The binder, a nanobody, covers a mixed surface on a bacterial PTS EIIA type-2 domain-containing protein: a loop bearing charged, polar and nonpolar side chains, an adjoining strand and a largely hydrophobic helical face. All structures and binding effects described here come from computation rather than experiment.

Target sequence: MNARLSTLLAPELVTLYLRATTHEAALREAAEPLRTHPDVGGFEPFFEQVIERERLDSTYLGNSVALPHARTAHVKRVVLAVGRSAEGLHFENCEEPVHLLFVLGTPPSSPGDYLRVVSTLCKILASAENRAALLMAASAEAFIAAIAKAEEMLFPAGKN

Starting nanobody: DVQLQESGGGLVQAGGSLRLSCAASGSSLSSRMTGWWRQAPGKEREFVARIFNEIYSVLADSVKGRFTISIDSAENTLALQMNRLKPEDTAVYYCFAVDDTKYWGQGTQVTVSS

The predicted pose of the binder on its target:
Amino acid sequence: MNARLSTLLAPELVTLYLRATTHEAALREAAEPLRTHPDVGGFEPFFEQVIERERLDSTYLGNSVALPHARTAHVKRVVLAVGRSAEGLHFENCEEPVHLLFVLGTPPSSPGDYLRVVSTLCKILASAENRAALLMAASAEAFIAAIAKAEEMLFPAGKN
Amino acid sequence: DVQLQESGGGLVQAGGSLRLSCAASGSSLSSRMTGWWRQAPGKEREFVARIFNEIYSVLADSVKGRFTISIDSAENTLALQMNRLKPEDTAVYYCFAVDDTKYWGQGTQVTVSS
């Protein structure tokens, strides 16, 4: 599991209280911690590609969760940042509010890592219990711990 | 690159059902966000449904409870099951797939008579 979600995150990559109220401003706010990430060689061109991808078609997955992302040479390894909105955000062609943004960057040389990260995220977020834990997390550390616990349940000892 | 071809459109009475199909070649649909948009005469194209990873689907509110979207990974085809059709569902239906580019099919006409 080269691209476990919990190892891609650190507290500074989790923004629990997004203040922006518009779709693209919230995406920038959620992605902003990646500006100084060592694996992000060019944040502005990376973010531009995230926006361009979102404009092609929404990355809303349902259940108040979206996966804004870009495959780009401007990241050297898979990177992940998270934004949470208490009030919810309105994506185009989505009448339900989005409360969780998982902003993902993947290098073109690692398409398998994208698929693994997305598959793991989809499995975690299919559970209402897991979504509730993420929405109720009181700190970035608690948020990351909830991700790690959910991953452990997917890959219990002796079942890797 | 992905090539998409819709089929299954036609004329149906209100209350009836149709199943649209979208055959894909060039790449797997299950690794992409894929779905359906529609365009009624004189209107802008509107979102109908999207599916990802065979698990996550989103339907427009106007079709929830009536339409179902699915992928057959073995046949690499996308399906839209449309039940309890209404005249306002009359449109050209386009399948799409998205990665760093958005690919469209050529469309299939659905006409619902009252």

Residues are numbered sequentially along each chain, not by an antibody scheme. Each variant is compared with the parent sequence, the best design up to that point.

## Variant 1: position 50

The binder's CDR2 changes from arginine 50 to leucine. The arginine forms a salt bridge with target Asp57, packs against Ser58 and hydrogen-bonds to the Tyr60 backbone. Predicted affinity falls sharply, and the variant cannot be placed reliably on the target. Leucine offers neither charge nor a hydrogen-bond donor, which probably leaves this polar site unsatisfied.

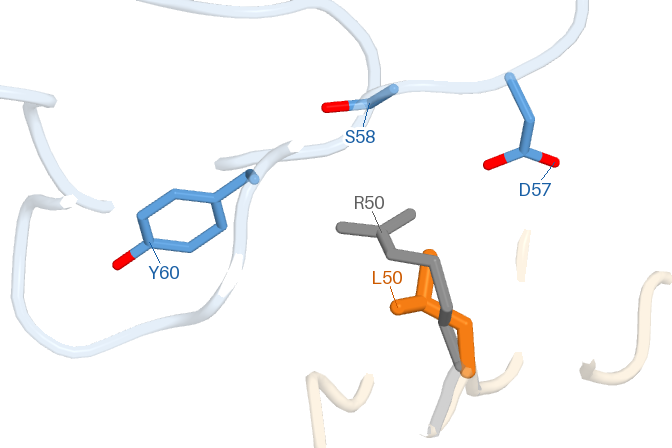
Arginine 50 to leucine, overlaid on the parent's pose near Asp57, Ser58 and Tyr60, with the old side chain gray, the new one orange and target residues blue. The close-ups each come from a single predicted structure, whose polar contacts are dashed; the text follows the consensus of the predictions, so the two can differ.

## Variant 2: positions 50 and 56

Two CDR2 changes are combined: arginine 50 to glutamate and tyrosine 56 to phenylalanine. The arginine pairs with target Asp57, while the tyrosine contacts target Leu61, Cys122, Leu125 and Ala126, hydrogen-bonding to the backbones of Cys122 and Ala126. The variant ranks far lower, with no dependable binding geometry. Repulsion between glutamate and Asp57 is plausible, although the two effects cannot be separated.

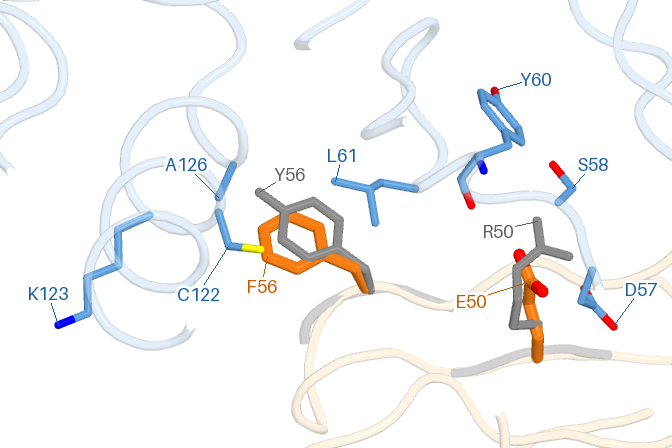
Arginine 50 to glutamate and tyrosine 56 to phenylalanine, overlaid on the parent's pose near target Asp57, Tyr60, Leu61 and Cys122.

## Variant 3: positions 96 and 99

In CDR3, the changes are phenylalanine 96 to leucine and aspartate 99 to tyrosine. The phenylalanine rests against target Asp57, and the aspartate's backbone hydrogen-bonds to target Arg53. The pair is predicted to be strongly deleterious. The binding mode becomes uncertain, leaving no contacts to explain which change matters.

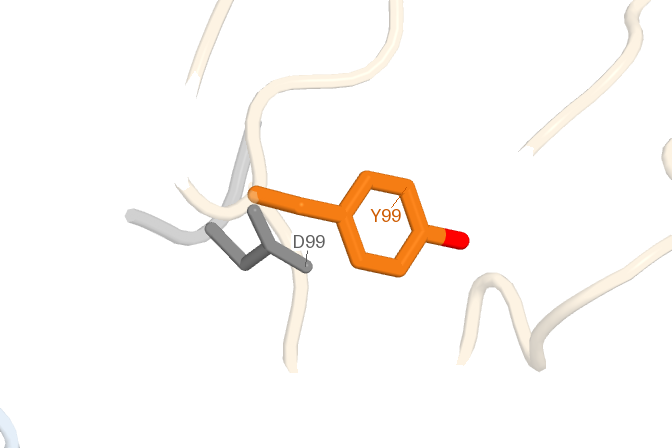
Aspartate 99 to tyrosine, with no target residue near enough to draw.

## Variant 4: position 33

CDR1 changes from methionine 33 to phenylalanine, at a site touching target Thr59. The modelled interface improves greatly. The ring keeps Thr59 and also reaches target Leu61 and His69, apparently filling space well enough to outweigh the loss of binder Asp99's hydrogen bond to target Arg53. This variant becomes the parent sequence.

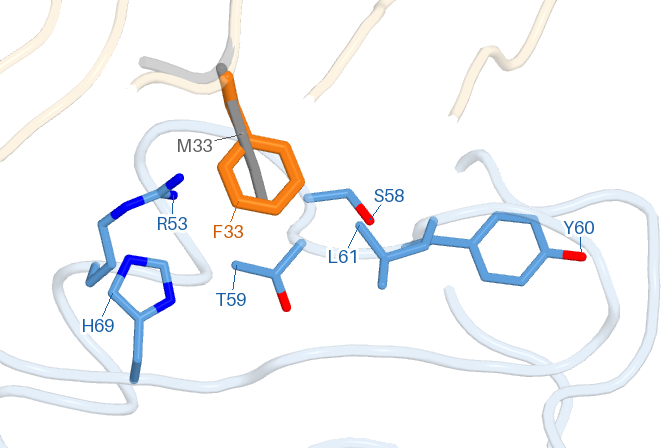
Methionine 33 to phenylalanine, with target Thr59, Leu61 and His69 among its neighbours.

## Variant 5: position 53

The change is asparagine 53 to methionine, in CDR2, where the asparagine lies against target Cys122. It is predicted to boost binding. Methionine contacts target Val118 and Ser119, and its flexible, nonpolar chain probably suits this helical face better than a short amide does. The change is carried forward.

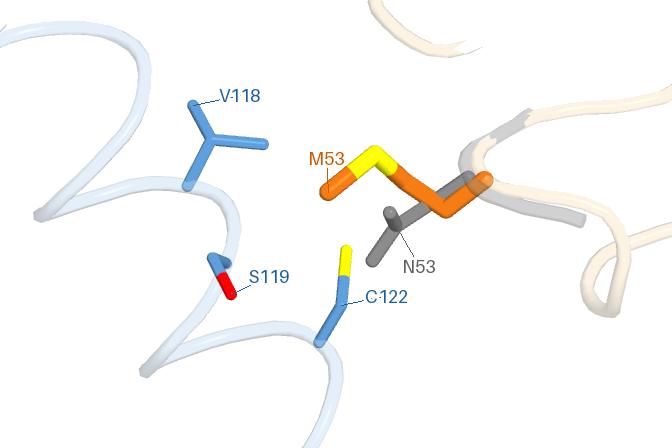
Asparagine 53 to methionine beside target Val118, Ser119 and Cys122.

## Variant 6: position 50

This variant changes arginine 50 to lysine, where the arginine engages target Asp57 and the backbones of Ser58 and Tyr60. The change is predicted to be neutral and is not kept. Lysine preserves these interactions and adds a hydrogen bond to Ser58. Binder Val98 gains contact with target Asp57, while binder Trp37 loses its hydrogen bond there. A positively charged donor thus appears to be what this site needs.

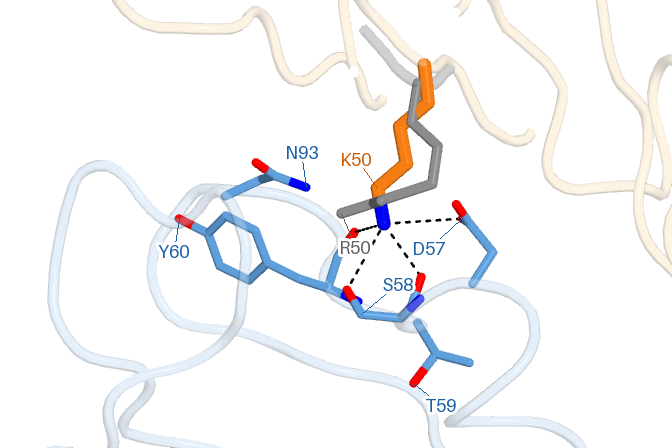
Arginine 50 to lysine near target Asp57, Ser58 and Tyr60.

## Variant 7: position 52

CDR2 changes from phenylalanine 52 to isoleucine. The ring sits among target Leu61, Leu67, Val118 and Cys122. The modelled interface deteriorates. Isoleucine retains only Val118, suggesting that it is too small to span this hydrophobic patch, and binder Asp100 also loses its salt bridge with target Arg71.

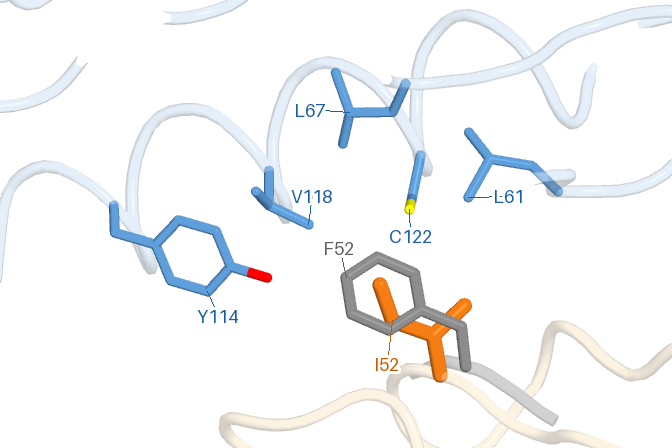
Phenylalanine 52 to isoleucine among target Leu61, Leu67, Val118 and Cys122.

## Variant 8: position 100

The change of aspartate 100 to glycine affects a CDR3 residue paired with target Arg71. Predicted affinity falls. Glycine merely grazes target Leu56, and binder Val98 loses its packing there. The missing salt bridge, a more flexible loop, or both may be responsible.

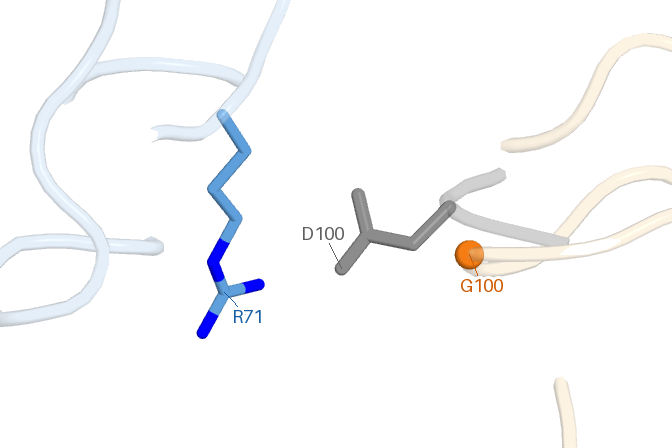
Aspartate 100 to glycine near target Arg71.

## Variant 9: position 52

Here the change is phenylalanine 52 to leucine, at the ring contacting target Leu61, Leu67, Val118 and Cys122. The variant ranks lower. Leucine only brushes Leu61, Val118 and Cys122, so hydrophobicity without sufficient reach seems inadequate.

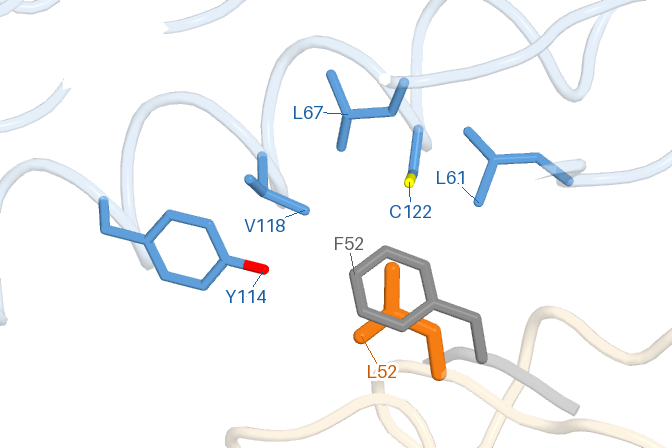
Phenylalanine 52 to leucine among target Leu61, Leu67, Val118 and Cys122.

## Variant 10: position 52

The same binder residue, lying on the same hydrophobic patch, changes from phenylalanine 52 to tryptophan. Predicted affinity holds steady, and phenylalanine stays. Tryptophan keeps all the ring's partners, while binder Ile55 gains contact with target Cys122. The site appears to favor an aromatic ring without rewarding extra size.

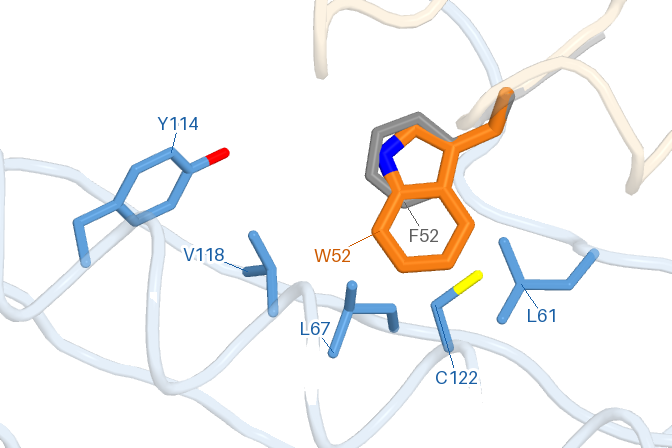
Phenylalanine 52 to tryptophan among target Leu61, Leu67, Val118 and Cys122.

## Variant 11: positions 33 and 57

This variant combines phenylalanine 33 to isoleucine with serine 57 to alanine, in CDR2. The ring contacts target Thr59, Leu61 and His69, whereas the serine only skims Leu61. The pair is predicted to diminish binding greatly. Isoleucine keeps only Thr59, and alanine has no lasting contact. Binder Phe52 loses target Leu67, although binder Arg50 gains a hydrogen bond to target Ser58. Lost aromatic packing would fit variant 4, but the alanine may contribute too.

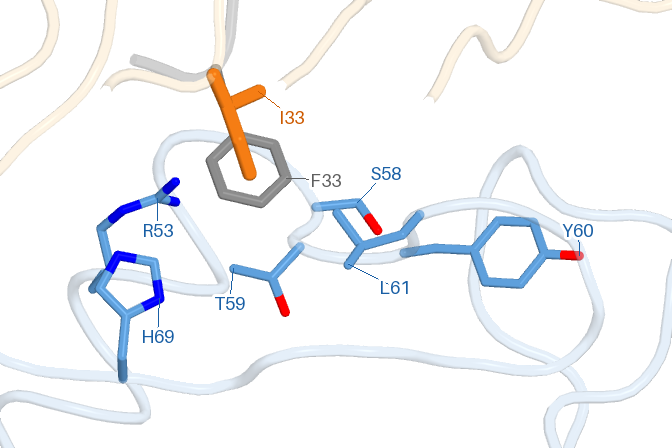
Phenylalanine 33 to isoleucine near target Thr59, Leu61 and His69.

## Variant 12: position 57

The binder changes from serine 57 to phenylalanine, at a position in slight contact with target Leu61. The variant ranks about level with the parent sequence and is not kept. The ring is just as marginal, so its bulk apparently finds nothing to fill.

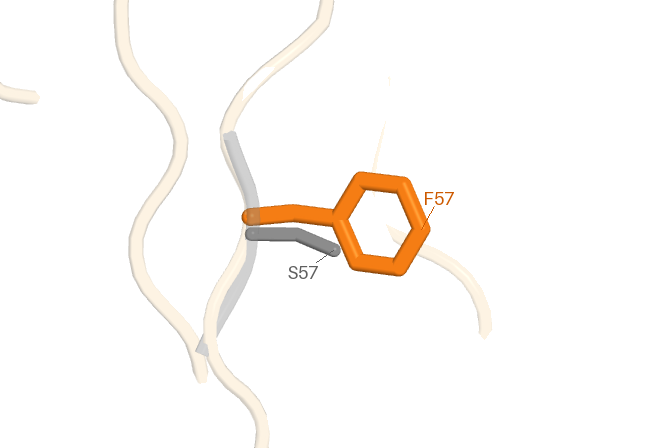
Serine 57 to phenylalanine, with no target residue close enough to show.

## Variant 13: position 101

In CDR3, the change is threonine 101 to tyrosine, where the threonine grazes target Leu56. The modelled interface is essentially unchanged, and threonine remains. Tyrosine makes the same glancing contact, consistent with a peripheral position.

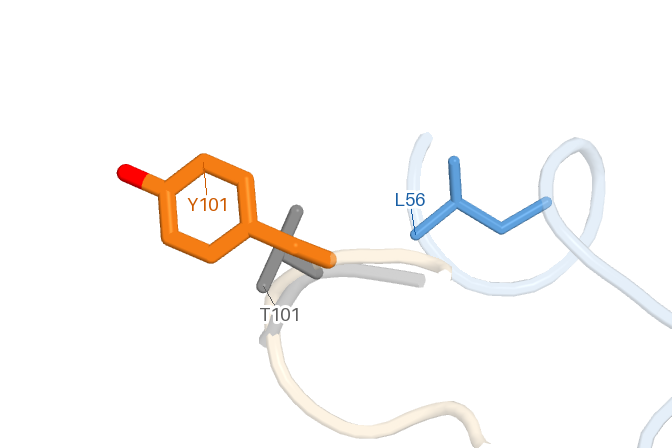
Threonine 101 to tyrosine near target Leu56.

## Variant 14: position 56

The change is tyrosine 56 to glutamate. The tyrosine covers target Leu61, Cys122, Leu125 and Ala126 and hydrogen-bonds to the helix backbone. The change is predicted to be deleterious. Glutamate keeps Leu61 and Cys122 but loses Leu125, Ala126 and the hydrogen bonds. Its charge is probably a poor match for this nonpolar surface.

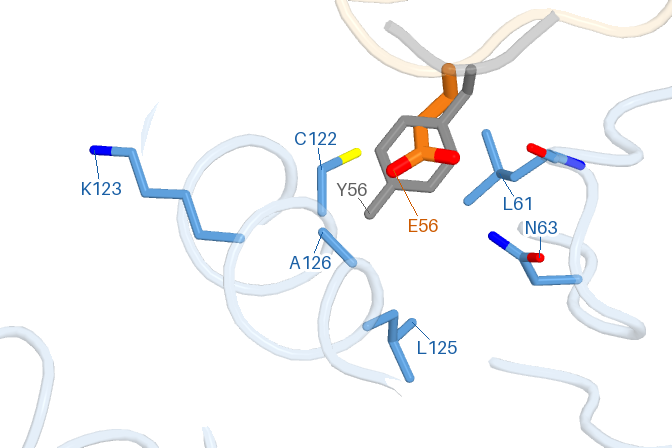
Tyrosine 56 to glutamate near target Leu61, Cys122, Leu125 and Ala126.

## Variant 15: positions 56 and 57

Adjacent binder residues change together: tyrosine 56 to methionine and serine 57 to threonine. The tyrosine packs and hydrogen-bonds along the target helix, and both residues touch target Leu61, the serine only lightly. Predicted affinity rises sharply, and this becomes the parent sequence.

Methionine keeps target Leu61, Cys122, Leu125 and Ala126 without the hydrogen bonds, while threonine brushes Leu61 and Gly62. Binder Ile55 gains contact with target Cys122, and binder Val98 with target Asp57. Nonpolar coverage thus seems more important here than the tyrosine's hydroxyl, although neither change can be credited alone.

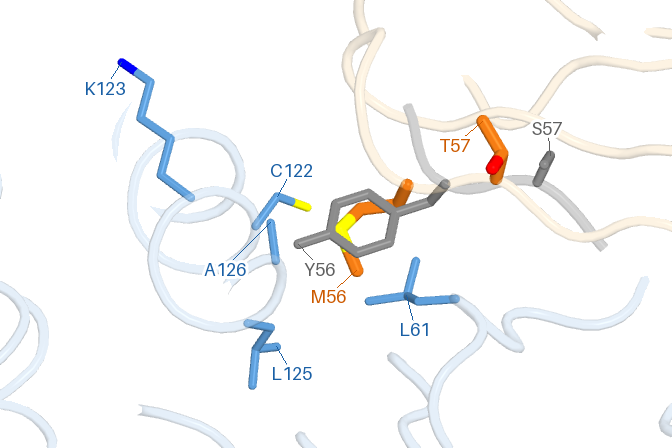
Tyrosine 56 to methionine and serine 57 to threonine near target Leu61, Cys122, Leu125 and Ala126.

## Variant 16: position 99

CDR3 changes from aspartate 99 to glutamate, at a residue now only loosely touching target Arg53 and Leu56. The predicted effect is neutral, so aspartate stays. Glutamate makes no persistent contact, and there was probably little to lose.

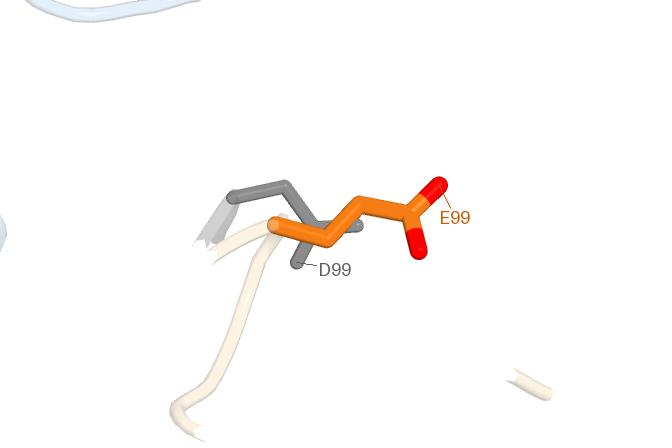
Aspartate 99 to glutamate, with no target residue within drawing range.

## Variant 17: position 57

The binder changes from threonine 57 to valine, where the threonine skims target Leu61 and Gly62. Predicted affinity is little altered, and threonine is retained. Valine makes the same light contacts, suggesting that the hydroxyl is dispensable. Binder Asp61, in the framework, loses its hydrogen bond and packing with target Glu95 and approaches the like-charged Glu96.

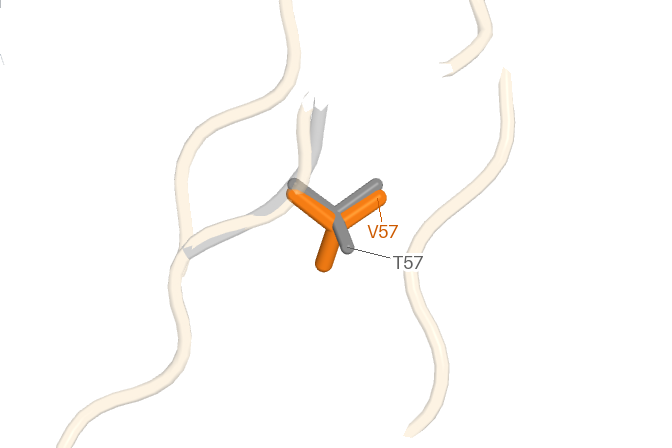
Threonine 57 to valine, with no target residue near enough to appear.

## Variant 18: positions 33 and 96

The changes are phenylalanine 33 to tryptophan and phenylalanine 96 to arginine. The former ring contacts target Thr59, Leu61, Leu67 and His69, and the latter target Asp57. The modelled interface deteriorates.

Tryptophan keeps the same partners, while arginine forms a salt bridge with target Asp57 and hydrogen-bonds to the Leu56 backbone. Binder Asp99 also pairs with target Arg71, and binder Lys102 packs on target Leu56. However, binder Arg50 loses its salt bridge to target Asp57, binder Phe52 loses target Leu67, and binder Val98 loses target Arg53. Competition for Asp57 or crowding by tryptophan could each be responsible.

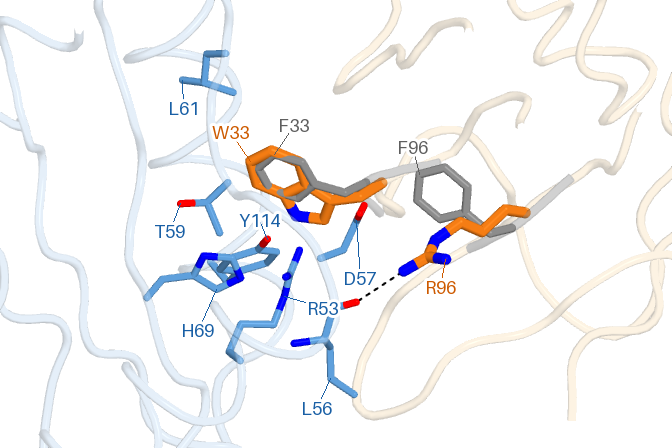
Phenylalanine 33 to tryptophan and phenylalanine 96 to arginine near target Leu56, Asp57, Thr59, Leu61 and His69.

## The resulting design

Variant 15 is the best overall, with a confidently modelled interface and a predicted ranking far above the start. It carries methionine 33 to phenylalanine, asparagine 53 to methionine, tyrosine 56 to methionine and serine 57 to threonine.

Final sequence: DVQLQESGGGLVQAGGSLRLSCAASGSSLSSRFTGWWRQAPGKEREFVARIFMEIMTVLADSVKGRFTISIDSAENTLALQMNRLKPEDTAVYYCFAVDDTKYWGQGTQVTVSS

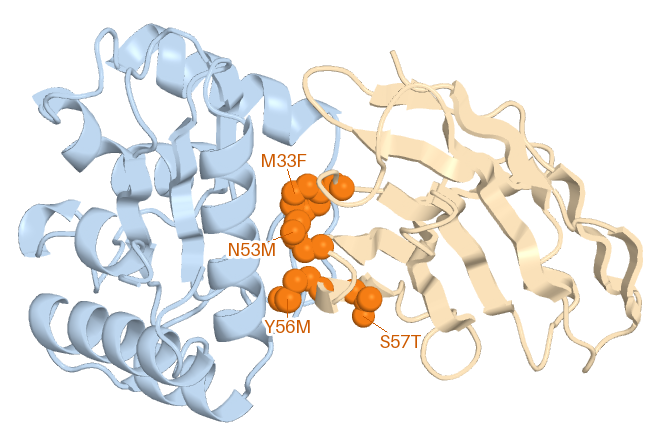
The final complex, with the target pale blue, the binder pale orange and side chains that differ from the start as orange spheres.

## What the predictions favor

At target Asp57 and the neighbouring loop backbone, the predictions favor arginine or lysine at binder position 50, with binder Trp37, Phe96, Val98 and Lys102 surrounding the same aspartate. Beside this polar anchor they favor aromatic rings: phenylalanine at binder position 33, against target Thr59, Leu61, Leu67 and His69, and phenylalanine or tryptophan at binder position 52, reaching target Val118 and Cys122.

The target helix from Leu115 to Ala126 appears best served by flexible nonpolar side chains, here binder Met53 and Met56, alongside Ile55. Binder Asp100 is preferred to glycine, although its salt bridge is not among the final contacts. Binder positions 57, 99 and 101 tolerate the single changes tried.

The predictions argue against removing the positive charge at binder position 50, shrinking the ring at 52 to an aliphatic side chain, or placing an acid at 56. Less certainly, since these changes come in pairs, they also disfavor replacing the binder's phenylalanines at 33 and 96.